A proline in the middle of a strand gives this site on TonB its character, placing a nonpolar ring beside a tyrosine and a valine. The protein, from Gemmatimonadota, is an energy transducer, and here it was the target for a 93-residue minibinder.

The target sequence: MTHRTLGIIAVLLLACQSAPAAEGTFTPAMPIEPQDPIPYPPSLFAAGIEGEVMLYLVVDSSGAVIPDSTRVATASGHAEFDAAALQAAPALRFTPARRGDTAVAAPIQVPIHFTLPDSLRPAAAQ

The starting binder: EREEREREEREREEREREDLLAYFENFLGPPNVRRRNLNAGGGNDDDYGVYIEYERSPEAEERLRELERMSVEELREYFREYFPEIYRRYFRR

Backbone model:
Amino acid sequence: MTHRTLGIIAVLLLACQSAPAAEGTFTPAMPIEPQDPIPYPPSLFAAGIEGEVMLYLVVDSSGAVIPDSTRVATASGHAEFDAAALQAAPALRFTPARRGDTAVAAPIQVPIHFTLPDSLRPAAAQ
Amino acid sequence: EREEREREEREREEREREDLLAYFENFLGPPNVRRRNLNAGGGNDDDYGVYIEYERSPEAEERLRELERMSVEELREYFREYFPEIYRRYFRR
């Protein structure tokens, strides 16, 4: 188990080649509940249309999204879903990614699903 | 000495390779399904609405296997190409 010893102790770890790469252990960024919900686009909701937008974004070391880095990685096929996801991205929050105990910026892909209960789906689309 | 320098270089490269691979693995998604509801109030009913669900696809798994076969030099180039903002901000200055 590696103490948080500022990396100076990392020199001593060279003598212990089998020591785990604990300082390189990567903890992924994880989404947390947003302050503002993402709205389902009203026209698509009314039409009973579902979709998925894959966003590319970078989560900084504070858990916030870097707005300039956000883009649609995989479009949903419906511009309104894509726009809703892009518009909501700045408000998303994450626990930051970490290398060892150090928070780091990291890129992620975020699949945002827009789903309807069965009662709202058109019967022909089911 | 020459042998020690070569060993230190190999160790440094392996650490860098592991770091780069970790960024790609984080990017391609965790191996376990993770769901986060994005609706207001975090309601009890998570069957509909807007949510994040992580699931690593078979395509992402194959991509990870390809990345794991790359040299550190190939991974650096791939990383710079795919994550230029992070590369400029945190790895190349």

That proline is the target's P107. The binder's first and fourth helices gathered around it, while its second strand paired with the target's backbone at H113 and T115. Each design was compared with the best so far, called the reference. All structures and effects came from computational predictions, and none was measured.

The first design, Y51N, left predicted binding about the same. On the binder's second strand, asparagine kept the backbone hydrogen bond to the target's H113 but lost the tyrosine's packing against it. The binder's E53 moved in on H113, perhaps compensating. The reference stayed.

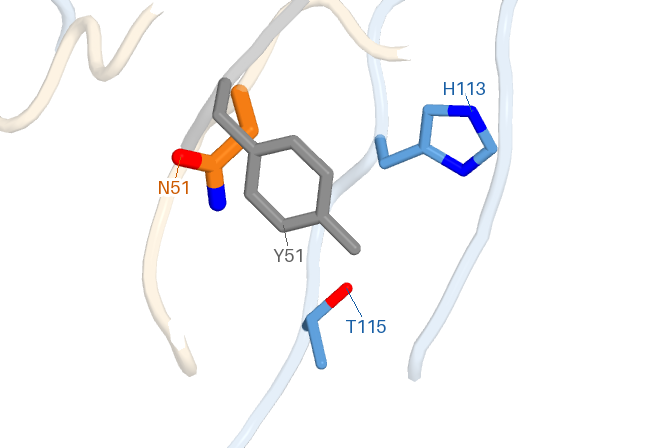
Y51N beside H113 and T115, with the old side chain gray, the new one orange and target residues blue. Only one of the repeated predictions is pictured each time, with dashes for its possible hydrogen bonds; only those that persist from model to model count as bonds in the text.

A22G/G49T was predicted to strengthen binding. In the first helix, glycine gave up most of alanine's contact with the target's F26. On the second strand, threonine kept the backbone pairing with the target's T115 and added another hydrogen bond to that residue. The binder's Y48 also shifted from the target's L116 and P117 to Y40 and F45. Threonine suits strands, a plausible explanation, but neither swap was tested alone. Both entered the reference.

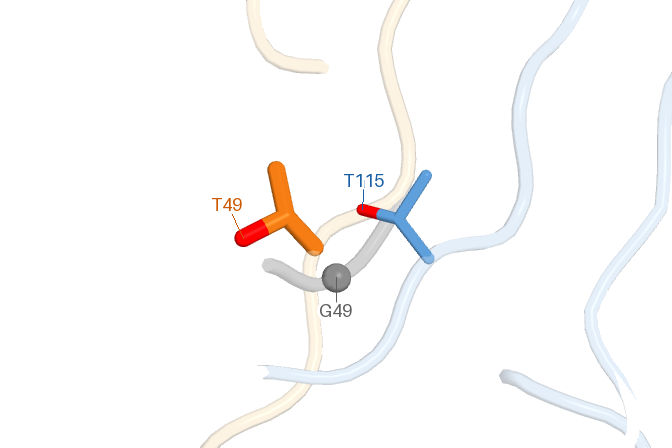
G49T next to the target's T115.

Predicted binding strengthened with Y54L, also on the second strand. Tyrosine had rested on the target's P111, whereas leucine lay against P31, and a salt bridge appeared between the binder's E85 and the target's R71. A compact hydrophobic side chain may fit better between these prolines. The swap was carried forward.

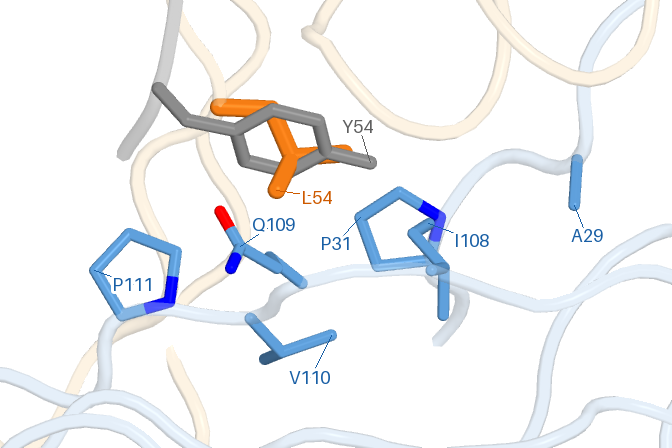
Y54L among the target's A29, P31 and I108 through P111.

F27K was predicted to weaken binding sharply. From the first helix, phenylalanine had covered the target's Y56, P107, I108 and Q109. With lysine, the binder had no reliable placement, probably because a charged, flexible chain is a poor cover for this largely nonpolar patch.

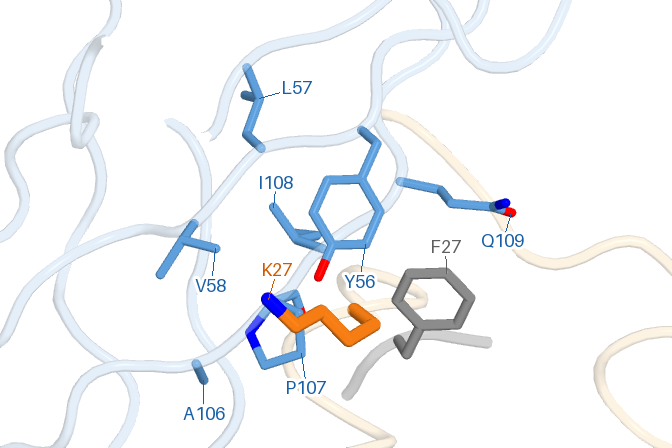
F27K laid onto the reference pose, near the target's Y56, P107, I108 and Q109.

With F83L, predicted binding fell steeply. This binder loop residue had shared the target's Y56 and P107 with F27, and the leucine version could not be docked with confidence. Leucine is hydrophobic too, so the ring's size and flat face likely mattered.

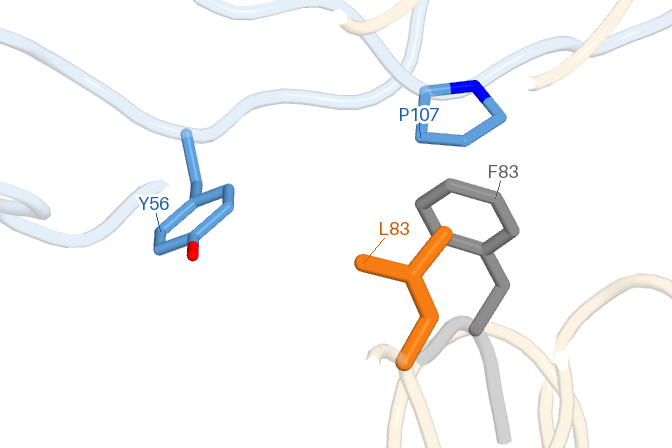
F83L by the target's Y56 and P107.

The pair Y23R/V50Y was expected to bind far more weakly. The first helix's Y23 had touched the target's F26, V104 and A106, and the second strand's V50 had sat against I38 and F114. No trustworthy complex emerged. Charge on a nonpolar surface or crowding at the strand could each be responsible.

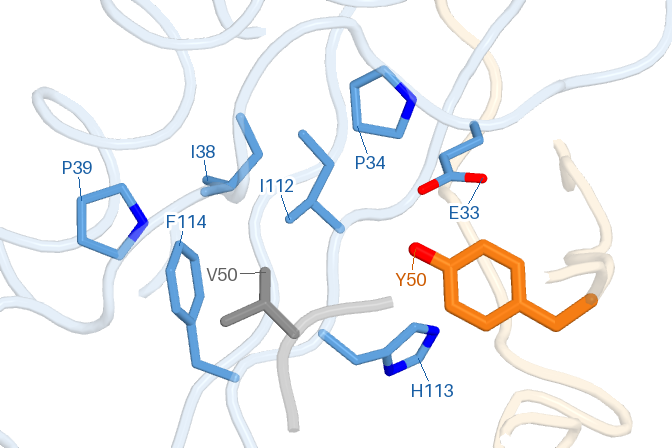
V50Y overlaid on the reference pose, near the target's I38, I112 and F114.

L38P greatly weakened predicted binding. The binder's loop leucine had nestled among the target's P34, I38, L92 and I112, and formed a backbone hydrogen bond with I38. Proline made no lasting contact, the pose shifted, and the binder's R36 and I52 left the target's P31. Proline has less reach and no backbone NH, so it probably undermined both packing and pairing.

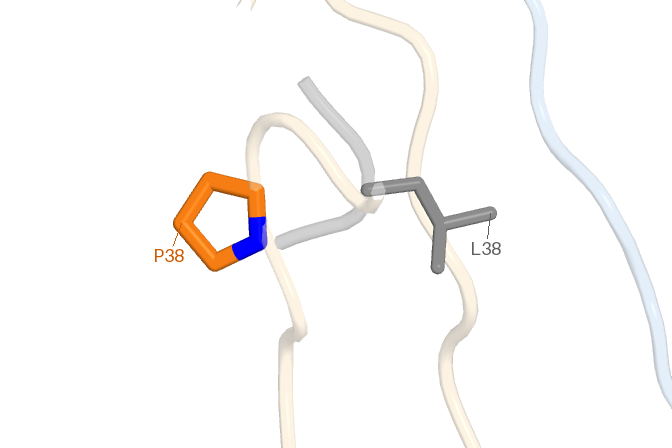
L38P with the old binder laid onto the new pose, and no target residue close enough to draw.

Next door, N39S made no real difference to predicted binding. Asparagine and serine alike only grazed the target's P37 and I38, although the binder's A40 gained contact with P37. The reference was kept.

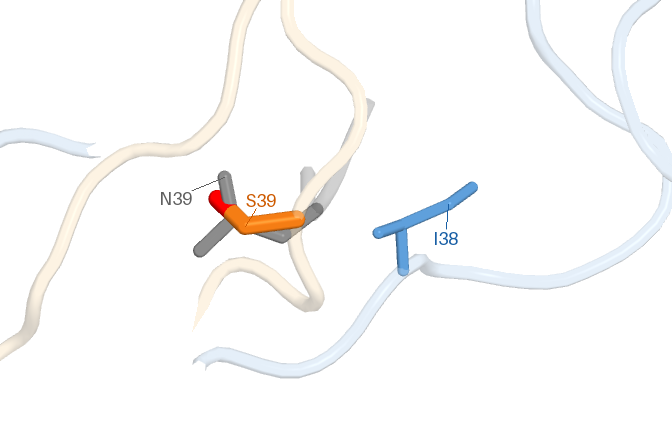
N39S near the target's I38, with the old binder laid onto the new pose.

F27G/Y90Q was predicted to weaken binding severely. Glycine stripped the ring from the target's Y56 and P107 patch, while glutamine replaced a fourth-helix tyrosine that had leaned on the target's A105. The model found no convincing arrangement. Losing F27 may have been enough, given the lysine result, but the swaps' effects cannot be separated.

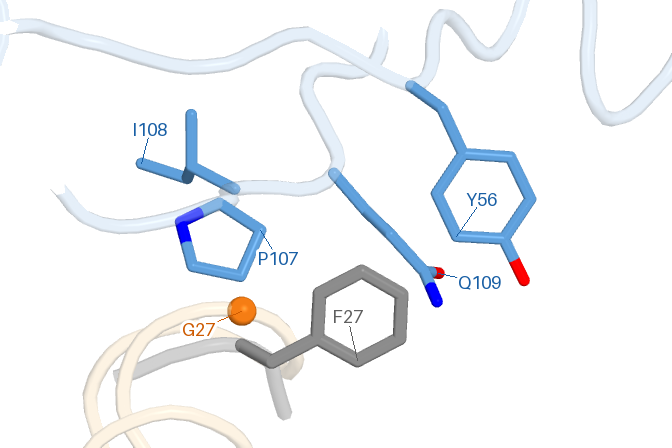
F27G facing the target's Y56, P107, I108 and Q109.

Predicted binding held level with N39D/D47M, both in a binder loop. Aspartate at 39 merely brushed the target's P37 and I38, and methionine at 47 touched the target's F45 as aspartate had. A greasier partner for that ring brought no evident benefit, and neither swap was kept.

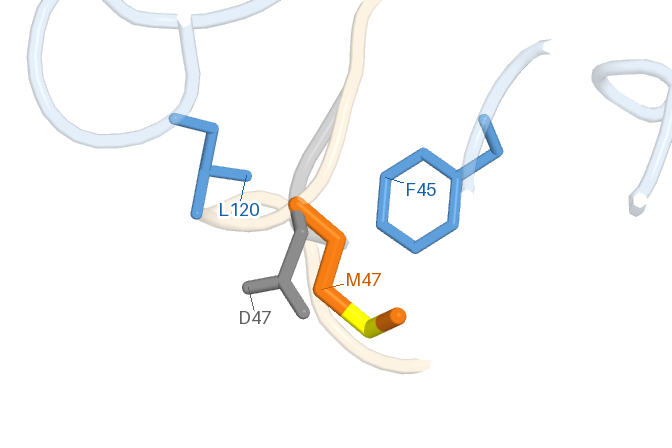
D47M near the target's F45 and L120.

For N26F/D47F, the prediction was much weaker binding. The binder's N26, in the first helix, had packed against the target's F26 and P28 and hydrogen-bonded to the backbone of A29 and P107, while D47 had touched F45. The variant had no dependable pose. Phenylalanine cannot make those side-chain hydrogen bonds and position 47 had tolerated methionine, so N26F is the likelier cause, though unproven.

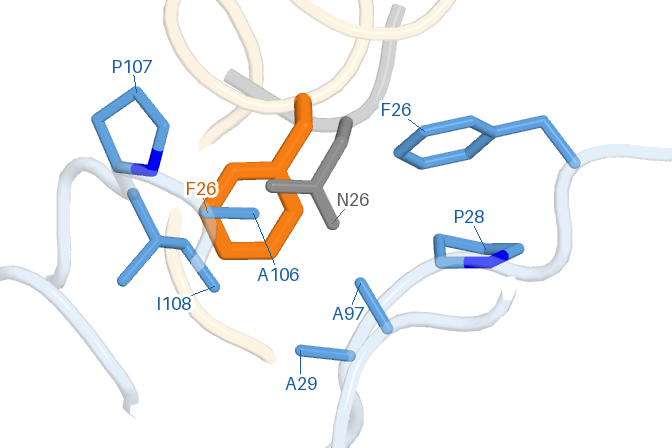
N26F laid onto the reference pose, near the target's F26, P28, A29 and P107.

G42W left computed binding essentially unchanged. This loop glycine had scarcely reached the target's P37, and tryptophan settled against it. The added contact may have been too exposed to matter, and the swap was dropped.

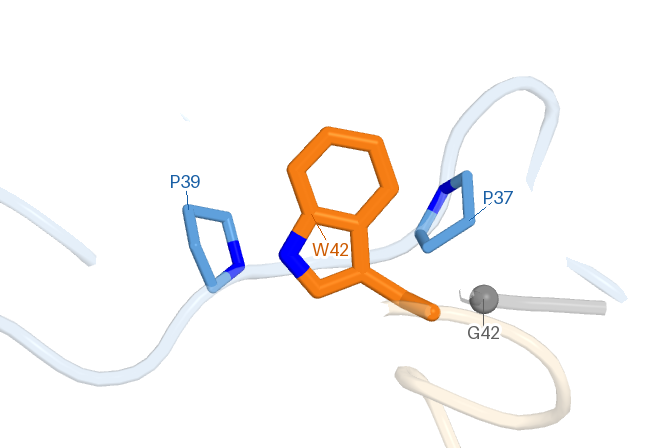
G42W beside the target's P37 and P39.

D19E/L54F was predicted to weaken binding. Glutamate preserved the first helix's salt bridge to the target's R99, and phenylalanine extended the reach of position 54 from the target's P31 to I108, V110 and P111. The contacts alone do not explain the loss. Leucine's earlier advantage over tyrosine hints that rings fit poorly at 54, but the longer glutamate could also have cost something.

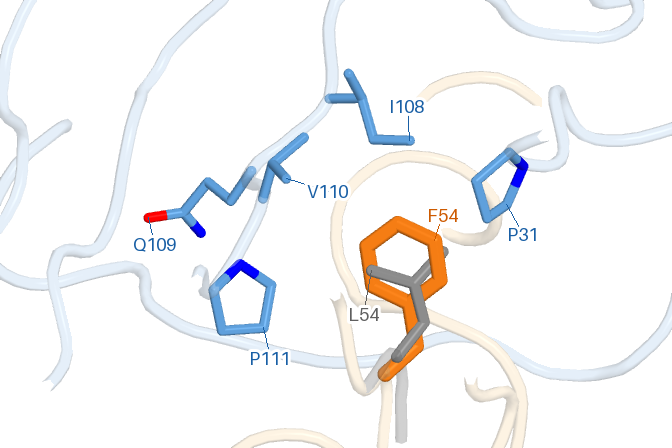
L54F near the target's P31 and I108 through P111, with the old binder laid onto the new pose.

G42M had little net effect on predicted binding. Methionine reached the target's P37 and P39, which glycine had not covered, while the salt bridge from the binder's E85 to the target's R71 disappeared. As with tryptophan, extra bulk here earned no place in the reference.

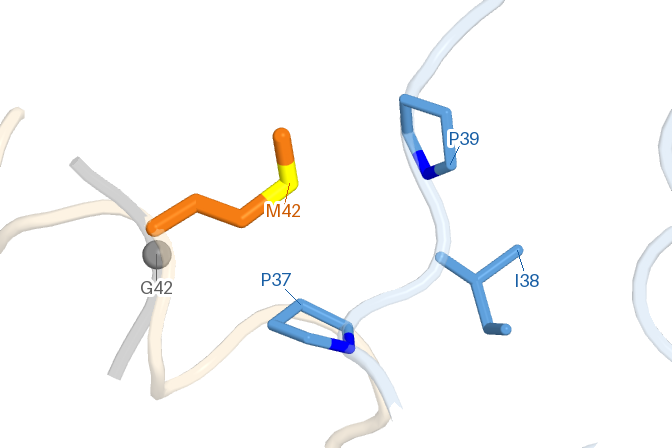
G42M alongside the target's P37, I38 and P39.

I86F, in the fourth helix, was predicted to strengthen binding. Isoleucine had contacted the target's V58 and P107, and phenylalanine kept both while spreading onto A105 and A106. The broader ring probably buried more of this nonpolar surface, where small alanines leave room. This design became the reference.

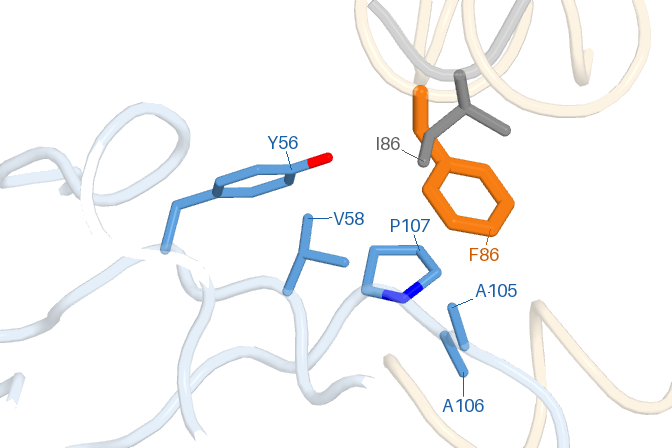
I86F against the target's Y56, V58, A105, A106 and P107.

A large drop in predicted binding followed D19Y. The binder's aspartate had formed a salt bridge with the target's R99, and with tyrosine the complex could no longer be placed confidently. Lost charge pairing is the likely reason, perhaps compounded by bulk.

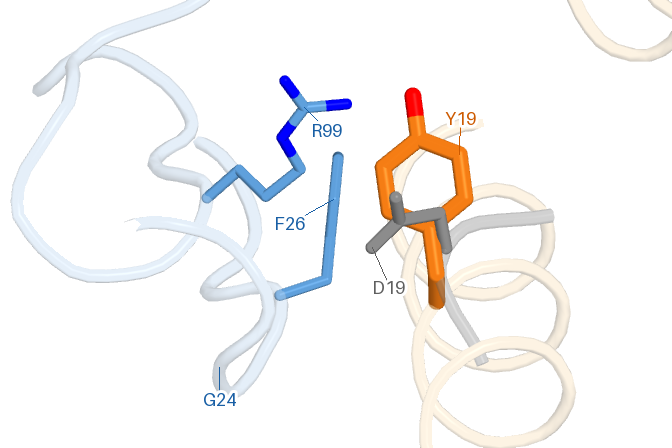
D19Y near the target's G24, F26 and R99.

F27V/L38F was modelled as binding far more weakly. Valine still touched the target's P107 and Q109 but lost Y56 and I108. Phenylalanine at 38 kept the target's P34, I38 and L92 but lost I112 and the backbone hydrogen bond. Both sites gave up contacts, so neither swap can take the blame alone.

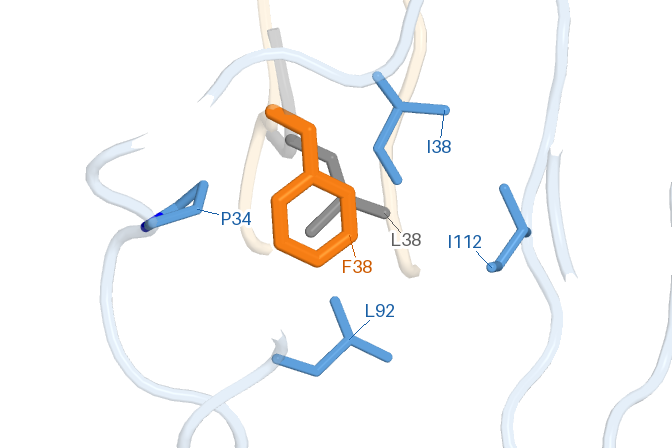
L38F among the target's P34, I38, L92 and I112.

The best design overall carried A22G/G49T/Y54L/I86F. It was predicted to bind far more strongly than the start, with a confidently modelled interface.

Its sequence: EREEREREEREREEREREDLLGYFENFLGPPNVRRRNLNAGGGNDDDYTVYIELERSPEAEERLRELERMSVEELREYFREYFPEFYRRYFRR

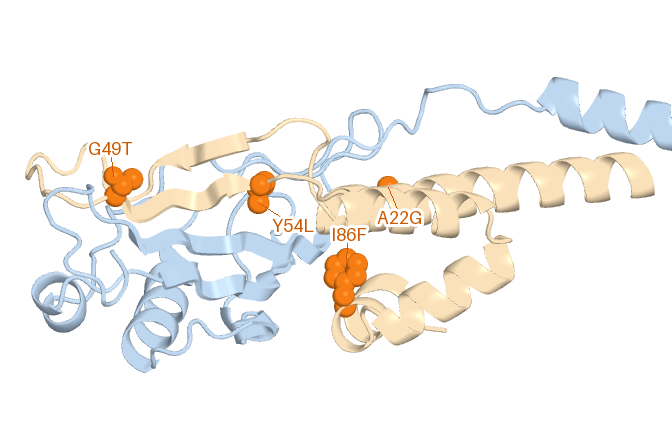
The final complex, with the target pale blue, the binder pale orange and side chains that differ from the start as orange spheres.

For this target, the predictions favor aromatic cover around its Y56, V58 and P107, supplied by phenylalanines at binder positions 27, 83 and 86. They also favor an acidic residue at binder position 19 facing the target's R99, and leucine at 38, which combines hydrophobic packing with a backbone hydrogen bond. Along the binder's second strand, they support backbone pairing with the target's H113 and T115, and leucine over tyrosine at 54.

The evidence is less direct for the binder's T49, the hydrogen-bonding N26 and the nonpolar contacts of Y23, V50 and Y90, since these were only changed in pairs. Positions 39, 42 and 51 tolerated the swaps tried, as did 47 with methionine, without predicted gain. The changes to avoid are putting charge or smaller side chains in the aromatic cluster, placing proline at 38 and removing the acid opposite the target's R99.